An exposed phenylalanine, set on a helix between a tryptophan and a methionine, was the landmark of this site on an IS3 family transposase from Cytobacillus oceanisediminis. The binder was a nanobody, numbered here sequentially along its chain. Every structure and reported effect came from computation rather than measurement.

Target sequence: MSKKAVSKSGKGGGNIPRRIKYELVDELRGTYPVSWLLEIAYIKPASYYKWKKTNVKRKEKAKDEQVIREHIWGIHFMHPEFGRPRITDELNENGYLINHKKVYRLMTEMDIQSV

Starting nanobody: EVQLLESGGGLVQAGDSLRLSCAASGRTFRIPVMGWFRQAPGKEREFVAAIFPSVDLTYYADSVKGRFTISRDNAKNTVYLQMNSLKPEDTAIYYCAAVVSRSPRSGPSASAYDYWGQGTQVTVSS

A model of the two together, with the target as the first chain:
């Protein structure tokens, strides 16, 4: 077993940012026991599981935006004449809870505008 | 490069159902949209249906809405067109088409599609 990712730390673990420690524990838990990883990293289990719960929510939010971007592109591909308000209506009809300001931002980031 | 191969065409009676398949091969990673077009004798090639595989988004021409269903099997890189309640007016050569790059182009236009299959004949007798 290699412990190089987390084995360096002395008391306090100050050389590695806490976020990085959490990410390493999460990655390595498929190979090593989580309790052992947390002990070596000097991380309380409660802190790790709280971070993990919050991190899942962040990744789910980013995934949702990617899906919305692809949906916006698909609507624009089929209906290049649809502007921001109509695309917002189409997204809402398809179950997305999104307002026209966010649709405008996403379209701008994608370099999409109605014709 | 992407290759598209249609199958499932044939001669059927009005009211019958038929399922077309389009198998994609080659560089098929994350094709943004695949669609079906058809061309009746003496007419221009017209849009039938499109599917955007990454999202739950499908579009249909008004003339087939409610009767035709487009679907995809991502594991097989295959798109299907289920055609129910067929009419003599549905008689045409059916083409599978794919777009591989996201660009600001209109999807109802055949010119928006980069790759095309050879076509499969569907004939609906009255």
């Amino acid at each position: 077993m290699s412990k190089k990712a987390v084995s360096k730390s002395g008391k306090g673990g100050g050389n590695i940012p806490r976020r990085i420690k959490y990410e390493l524990v999460d990655e390595l838990r498929g190979t090593y026991p989580v309790s052992w990883l947390l002990e070596i990293a000097y991380i309380k289990p409660a802190s790790y599981y709280k971070w993990k719960k919050t991190n899942v929510k962040r990744k789910e939010k980013a995934k949702d935006e990617q899906v919305i971007r692809e949906h916006i592109w698909g609507i624009h591909f089929m209906h290049p004449e649809f502007g921001r308000p109509r695309i917002t209506d189409e997204l809402n009809e398809n179950g997305y809870l999104i307002n026209h300001k966010k649709v405008y931002r996403l379209m701008t980031e994608m370099d999409i505008q109605s014709v | 490069e992407v290759q598209l191969l249609e199958s499932g065409g044939g001669l059927v009676q009005a009211g019958d159902s038929l399922r077309l398949s389009c198998a994609a091969s080659g560089r098929t990673f994350r094709i943004p949209v695949m669609g079906w077009f058809r061309q009746a004798p003496g007419k221009e090639r017209e849009f039938v249906a499109a599917i955007f595989p990454s999202v739950d988004l499908t579009y249909y021409a008004d003339s087939v809405k409610g009767r035709f269903t487009i679907s995809r099997d991502n594991a097989k890189n295959t798109v299907y067109l289920q055609m129910n309640s067929l009419k003599p007016e549905d008689t045409a050569i059916y083409y599978c088409a794919a777009v591989v790059s996201r660009s600001p182009r209109s999807g109802p236009s055949a010119s928006a599609y980069d790759y095309w299959g050879q076509g499969t004949q569907v004939t609906v007798s009255s």

That phenylalanine was the target's Phe77, which met the nanobody's CDR1, CDR2 and CDR3. Each candidate below was built from, and compared with, the parent sequence, meaning the leading design at that point.

The opening candidate was P104V, and here the mutation kept predicted binding about steady. This CDR3 position had no lasting contact with the target as either proline or valine, so the change probably had little to act on. The parent sequence stayed.

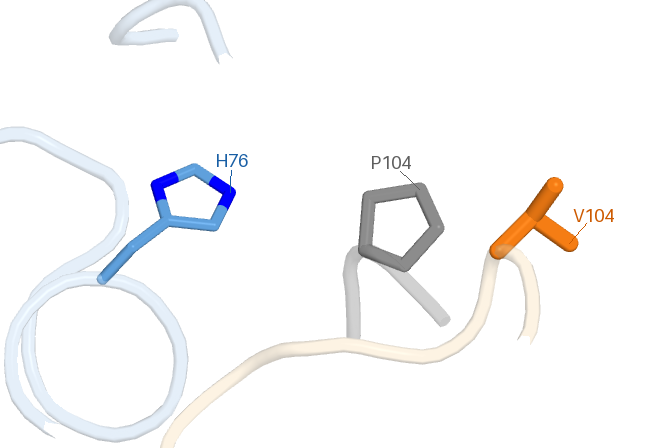
P104V near the target's His76, with the old side chain gray, the new one orange and target residues blue. These views use one predicted model apiece and draw its polar contacts as dashes; the text goes by what most predictions agree on, which may be fewer bonds.

When introduced together, P32L, F52Y, D56S and V99H severely impaired predicted binding. In the parent sequence, Pro32 of CDR1 had rested on the target's Trp73, and Val99 of CDR3 on its Phe77. In CDR2, Phe52 had covered the target's Trp73, Gly74, Phe77 and Met78, while Asp56 made no regular contact. The candidate could not be placed reliably, so its new contacts were unknown. Bulkier or more polar groups may have disrupted the hydrophobic packing, but no single mutation could be blamed, and all were dropped.

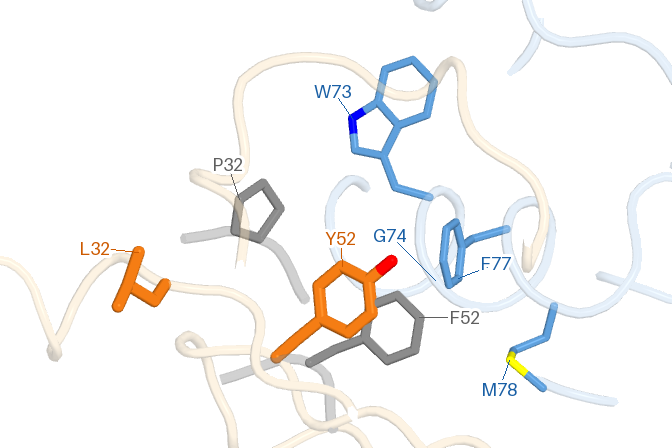
F52Y and P32L with the target's Trp73, Gly74, Phe77 and Met78.

S54A came out as affinity-enhancing in the prediction. The CDR2 serine had hydrogen bonded to the target's Glu70, and alanine simply leaned against that residue. In CDR3, Arg102 gained a hydrogen bond to the target's Trp73 involving the backbone, and Arg105 settled against Phe77. Exposed hydrogen bonds compete with water, and the binder's Arg102 already paired with Glu70, so the hydroxyl may have been worth little. This candidate became the parent sequence.

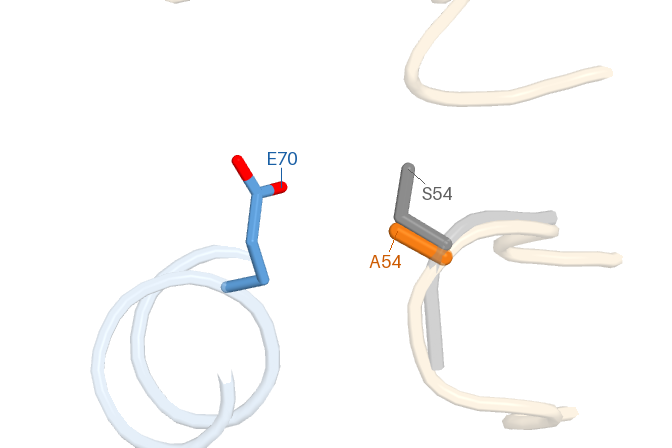
S54A beside the target's Glu70.

The Y113W candidate underperformed the parent sequence in modelled binding. Tryptophan met the target's Phe77 from CDR3 just as tyrosine had, but elsewhere the binder's Pro32 lost Trp73, Val33 lost Phe77 and Val55 lost Val67. With these particular neighbours, the larger ring may have nudged the other loops away. The mutation was not kept.

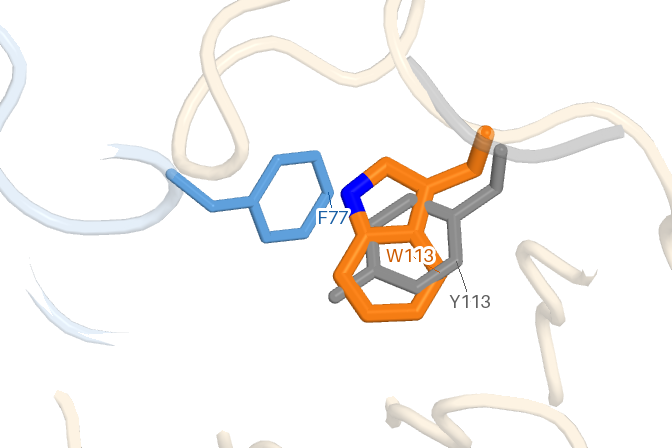
Y113W against the target's Phe77.

With F52I, A54G, V55E and Y59R, all in CDR2, the predicted interaction was badly undermined. Ile52 kept the target's Gly74 and Met78 but missed the rings of Trp73 and Phe77, and Gly54 no longer reached Glu70. Glu55 hydrogen bonded to His71 but gave up valine's contacts with Val67 and Glu70. Arg59 stayed against Met78 and bonded to its backbone, losing tyrosine's contact with His79.

The nanobody also shifted: its Ala50 replaced framework Phe47 against the target's Met78, and its Leu57 slid from His71 and Gly74 to Ile75. The new hydrogen bonds apparently could not make up for the lost packing, and the set was discarded.

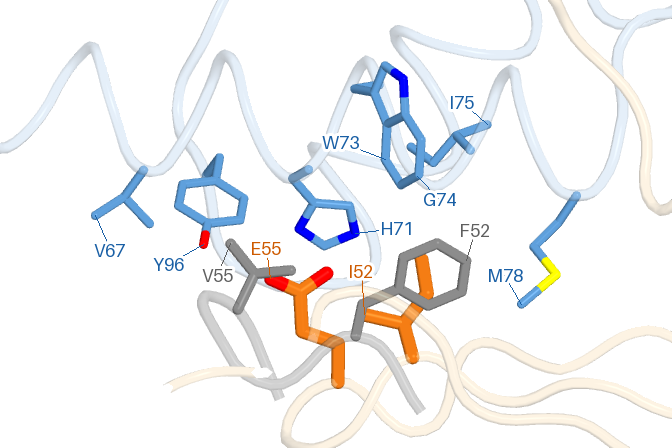
F52I and V55E with target residues including Val67, His71, Trp73, Gly74 and Met78.

R105Y was predicted to make the binder neither tighter nor looser. The CDR3 arginine had lain against the target's Phe77, whereas tyrosine only grazed it, and the hydrogen bond from the binder's Arg102 to Trp73 disappeared. Both contacts therefore looked dispensable. The parent sequence was unchanged.

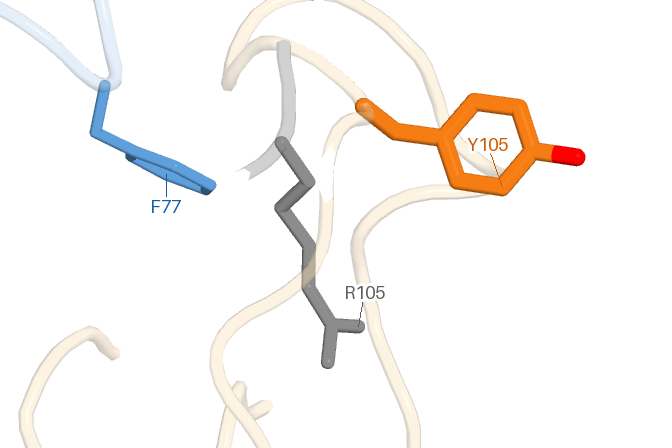
R105Y near the target's Phe77.

Here F52Y, on its own, lowered predicted binding sharply. Tyrosine still touched the target's Trp73 and Gly74 but lost Phe77 and Met78, and the binder's Ala54 came off Glu70. Because glycine has no side chain, Gly74 left a shallow hollow among larger hydrophobic residues, well suited to a plain phenyl ring. The added hydroxyl probably lacked room or a polar partner there. This mutation alone could have accounted for the earlier result with P32L, D56S and V99H, though that did not clear them. Phe52 stayed.

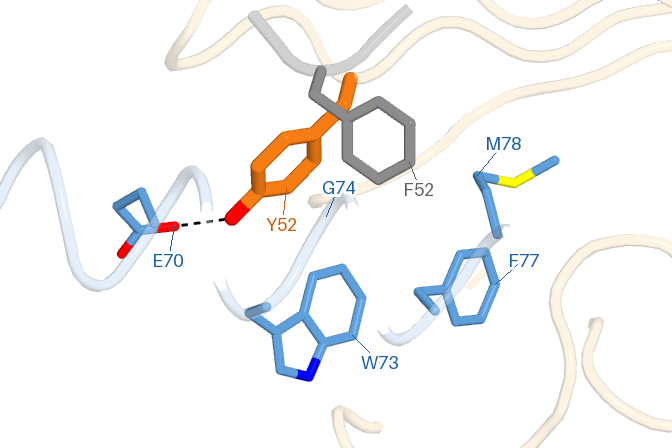
F52Y with the target's Glu70, Trp73, Gly74, Phe77 and Met78.

Introducing F52Q, Y59W, G107K and Y113F greatly impaired modelled binding. The mutations put a polar amide in place of the central CDR2 ring and enlarged the residue that had met the target's Met78 and His79. In CDR3, they replaced the glycine whose backbone bonded to that of Phe77 and removed a hydroxyl from another Phe77 partner. No trustworthy arrangement emerged to show new contacts. Losing Phe52 was a plausible cause, but it was not isolated, and nothing was retained.

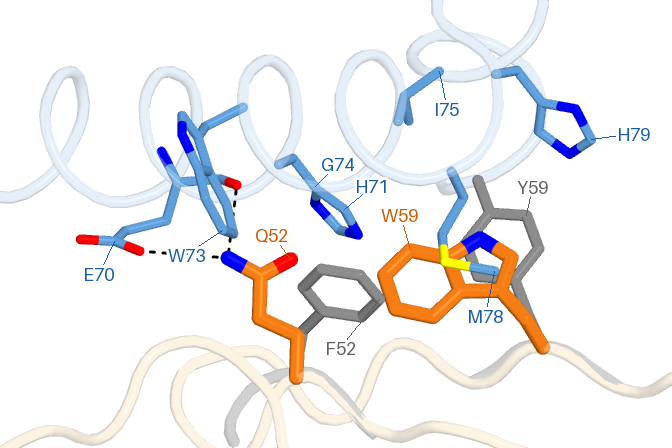
F52Q and Y59W with target residues including Trp73, Gly74, Met78 and His79.

The combination of F52A, L57Y, Y59D and P108L was predicted to be strongly affinity-reducing. Besides the binder's Phe52, both Tyr59 and CDR3's Pro108 had touched the target's Met78, while Leu57 of CDR2 had covered His71 and Gly74. Where the new side chains sat was uncertain, as the complex could not be modelled with confidence. Alanine would be expected to leave a gap, and aspartate to suit a methionine surface poorly. The parent sequence stood.

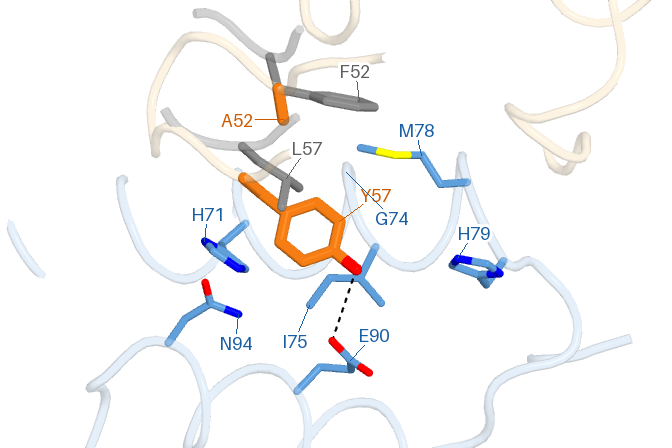
L57Y and F52A with target residues including His71, Gly74, Ile75 and Met78.

The A110P candidate's computed binding paralleled that of the parent sequence. Neither residue at this CDR3 position engaged the target consistently. The loop seemed to tolerate proline's backbone restraint without profiting from it, so alanine remained.

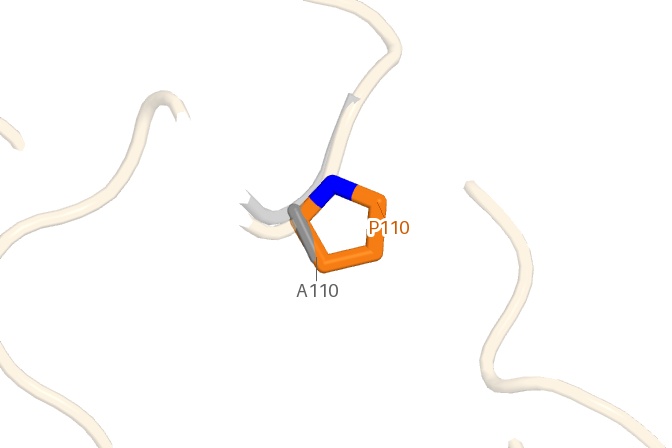
A110P, with no target residue close enough to be drawn.

Under V55Y, L57H, R102N and S106F, the modelled interaction was heavily undermined. In CDR2, Val55 had fitted against the target's Val67, Glu70 and His71, with Leu57 alongside on His71 and Gly74. In CDR3, Arg102 had supplied the salt bridge to Glu70 and a hydrogen bond to Trp73, while Ser106 brushed Phe77 and Pro80. The candidate found no dependable placement. Asparagine could not preserve the charge pair, and the new rings may have crowded the site, but these effects were inseparable. All were set aside.

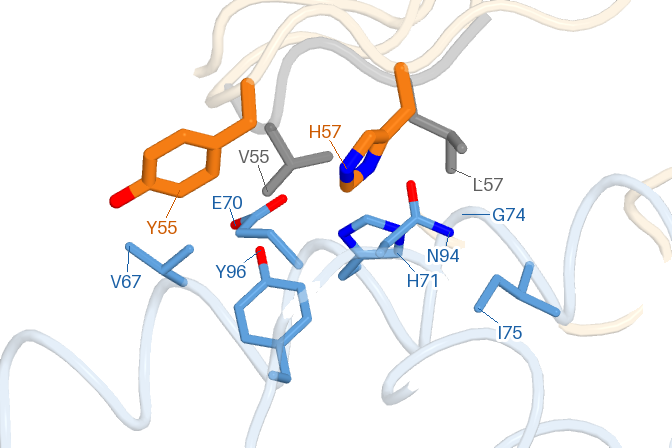
V55Y and L57H laid onto the earlier design's pose, with target residues including Val67, Glu70, His71 and Gly74.

G107A was predicted to make the nanobody a looser binder. The CDR3 glycine had formed a backbone-to-backbone hydrogen bond with the target's Phe77, which alanine merely skimmed. The binder's Ser106 moved onto Phe77, but Val33 and Arg105 left it, and Arg102 lost its hydrogen bond to Trp73. The loop probably needed glycine's small size or backbone freedom, which would also fit the earlier candidate containing G107K. Glycine was kept.

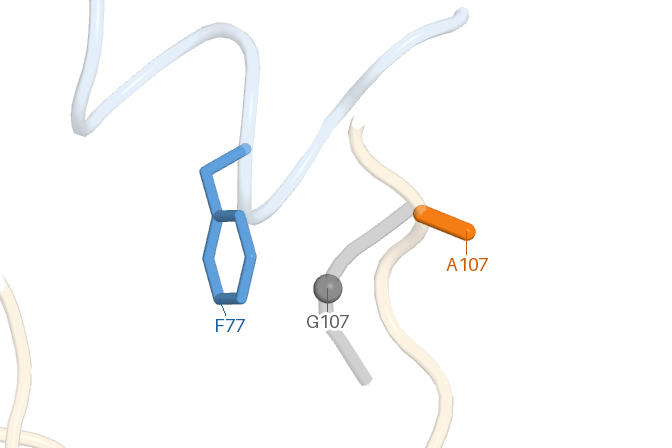
G107A beside the target's Phe77.

Here S101N raised predicted binding. The CDR3 serine had only just reached the target's Trp73, and asparagine made no persistent contact. The binder also lost Ala54's contact with Glu70, Arg102's hydrogen bond to Trp73 and Arg105's contact with Phe77, so the contacts did not explain the gain. This became the new parent sequence.

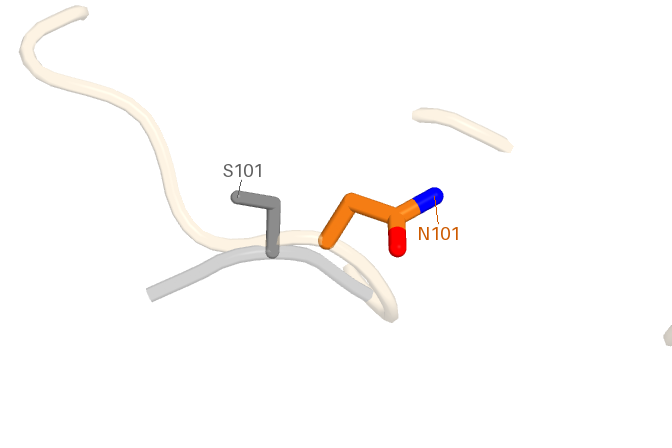
S101N, with no target residue within drawing distance.

When introduced into this binder, P53L had essentially no effect on predicted binding. Neither proline nor leucine at this CDR2 position held onto the target. The binder's Ala54 regained Glu70 while its Tyr113 lost Phe77, possibly an even trade. The mutation was not adopted.

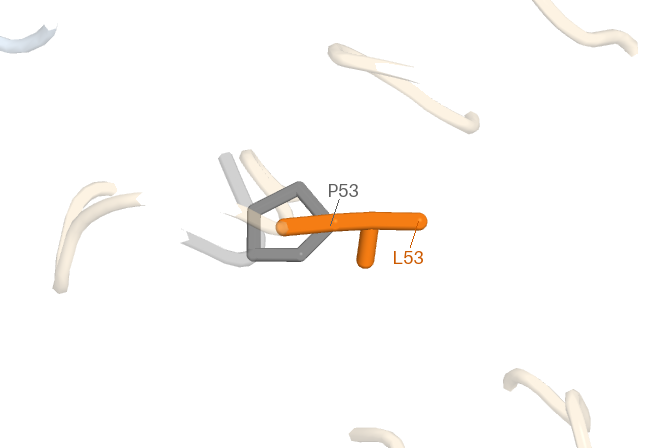
P53L, with no target residue near enough to be shown.

R30S, P53L, P108S and Y113W together were affinity-enhancing in the prediction. Positions 30 in CDR1 and 53 in CDR2 stayed clear of the target before and after. Ser108 touched the target's Met78 more lightly than proline had, and Trp113 restored nothing new, meeting Phe77 as tyrosine did in this parent sequence. The contacts offered no clear explanation. Y113W alone had been unfavorable in an earlier parent and P53L alone neutral, so context may have mattered, but no one mutation could take the credit. The whole set was kept.

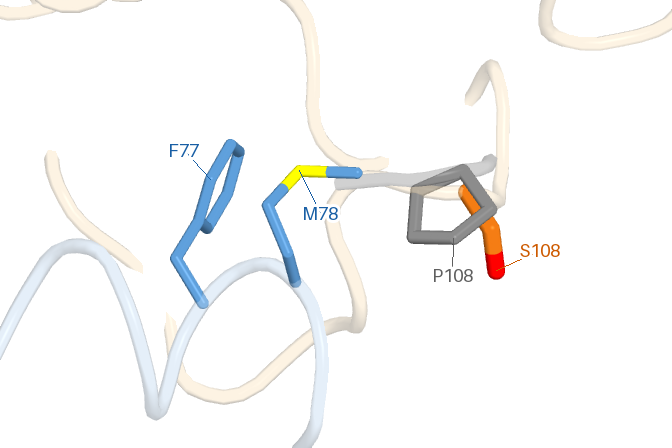
P108S with the target's Phe77 and Met78.

That candidate was the best overall, carrying R30S, P53L, S54A, S101N, P108S and Y113W. Its predicted binding was far better than the starting nanobody's, although the modelled interface was only moderately confident.

Final nanobody: EVQLLESGGGLVQAGDSLRLSCAASGRTFSIPVMGWFRQAPGKEREFVAAIFLAVDLTYYADSVKGRFTISRDNAKNTVYLQMNSLKPEDTAIYYCAAVVNRSPRSGSSASAWDYWGQGTQVTVSS

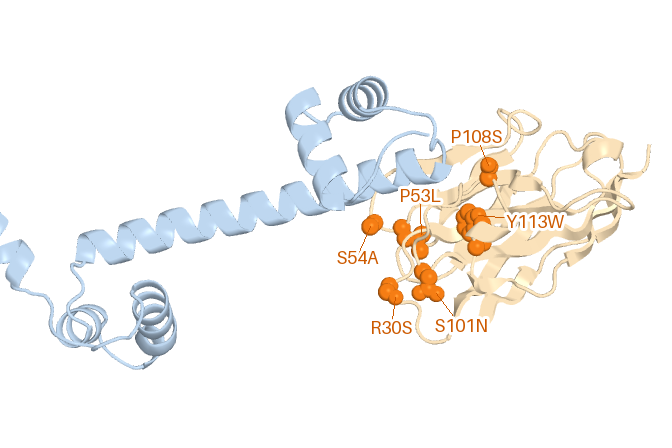
The whole final complex, with the target pale blue, the binder pale orange and side chains that differ from the start as orange spheres.

Overall, the predictions favored hydrophobic cover for the target's Trp73, Gly74, Phe77 and Met78. The clearest preferences in the binder were phenylalanine at 52, filling the hollow over Gly74, and glycine at 107, bonding to the Phe77 backbone. Around them, the favored design kept compact nonpolar Pro32, Val33, Val99 and Ala112 against the target's rings, and aromatic Phe47 and Tyr59 on Met78. Aliphatic Val55 and Leu57 lay by His71, and Arg102 paired with Glu70. None of these supporting residues was tested alone.

The models preferred alanine to serine at binder position 54 and asparagine to serine at 101, while tryptophan at 113 suited Phe77 only in some contexts. Positions 53, 104, 105 and 110 tolerated the changes tried. The predictions argued against adding even a hydroxyl at 52 or a methyl at 107, and against trading the packing of CDR2 wholesale for polar contacts.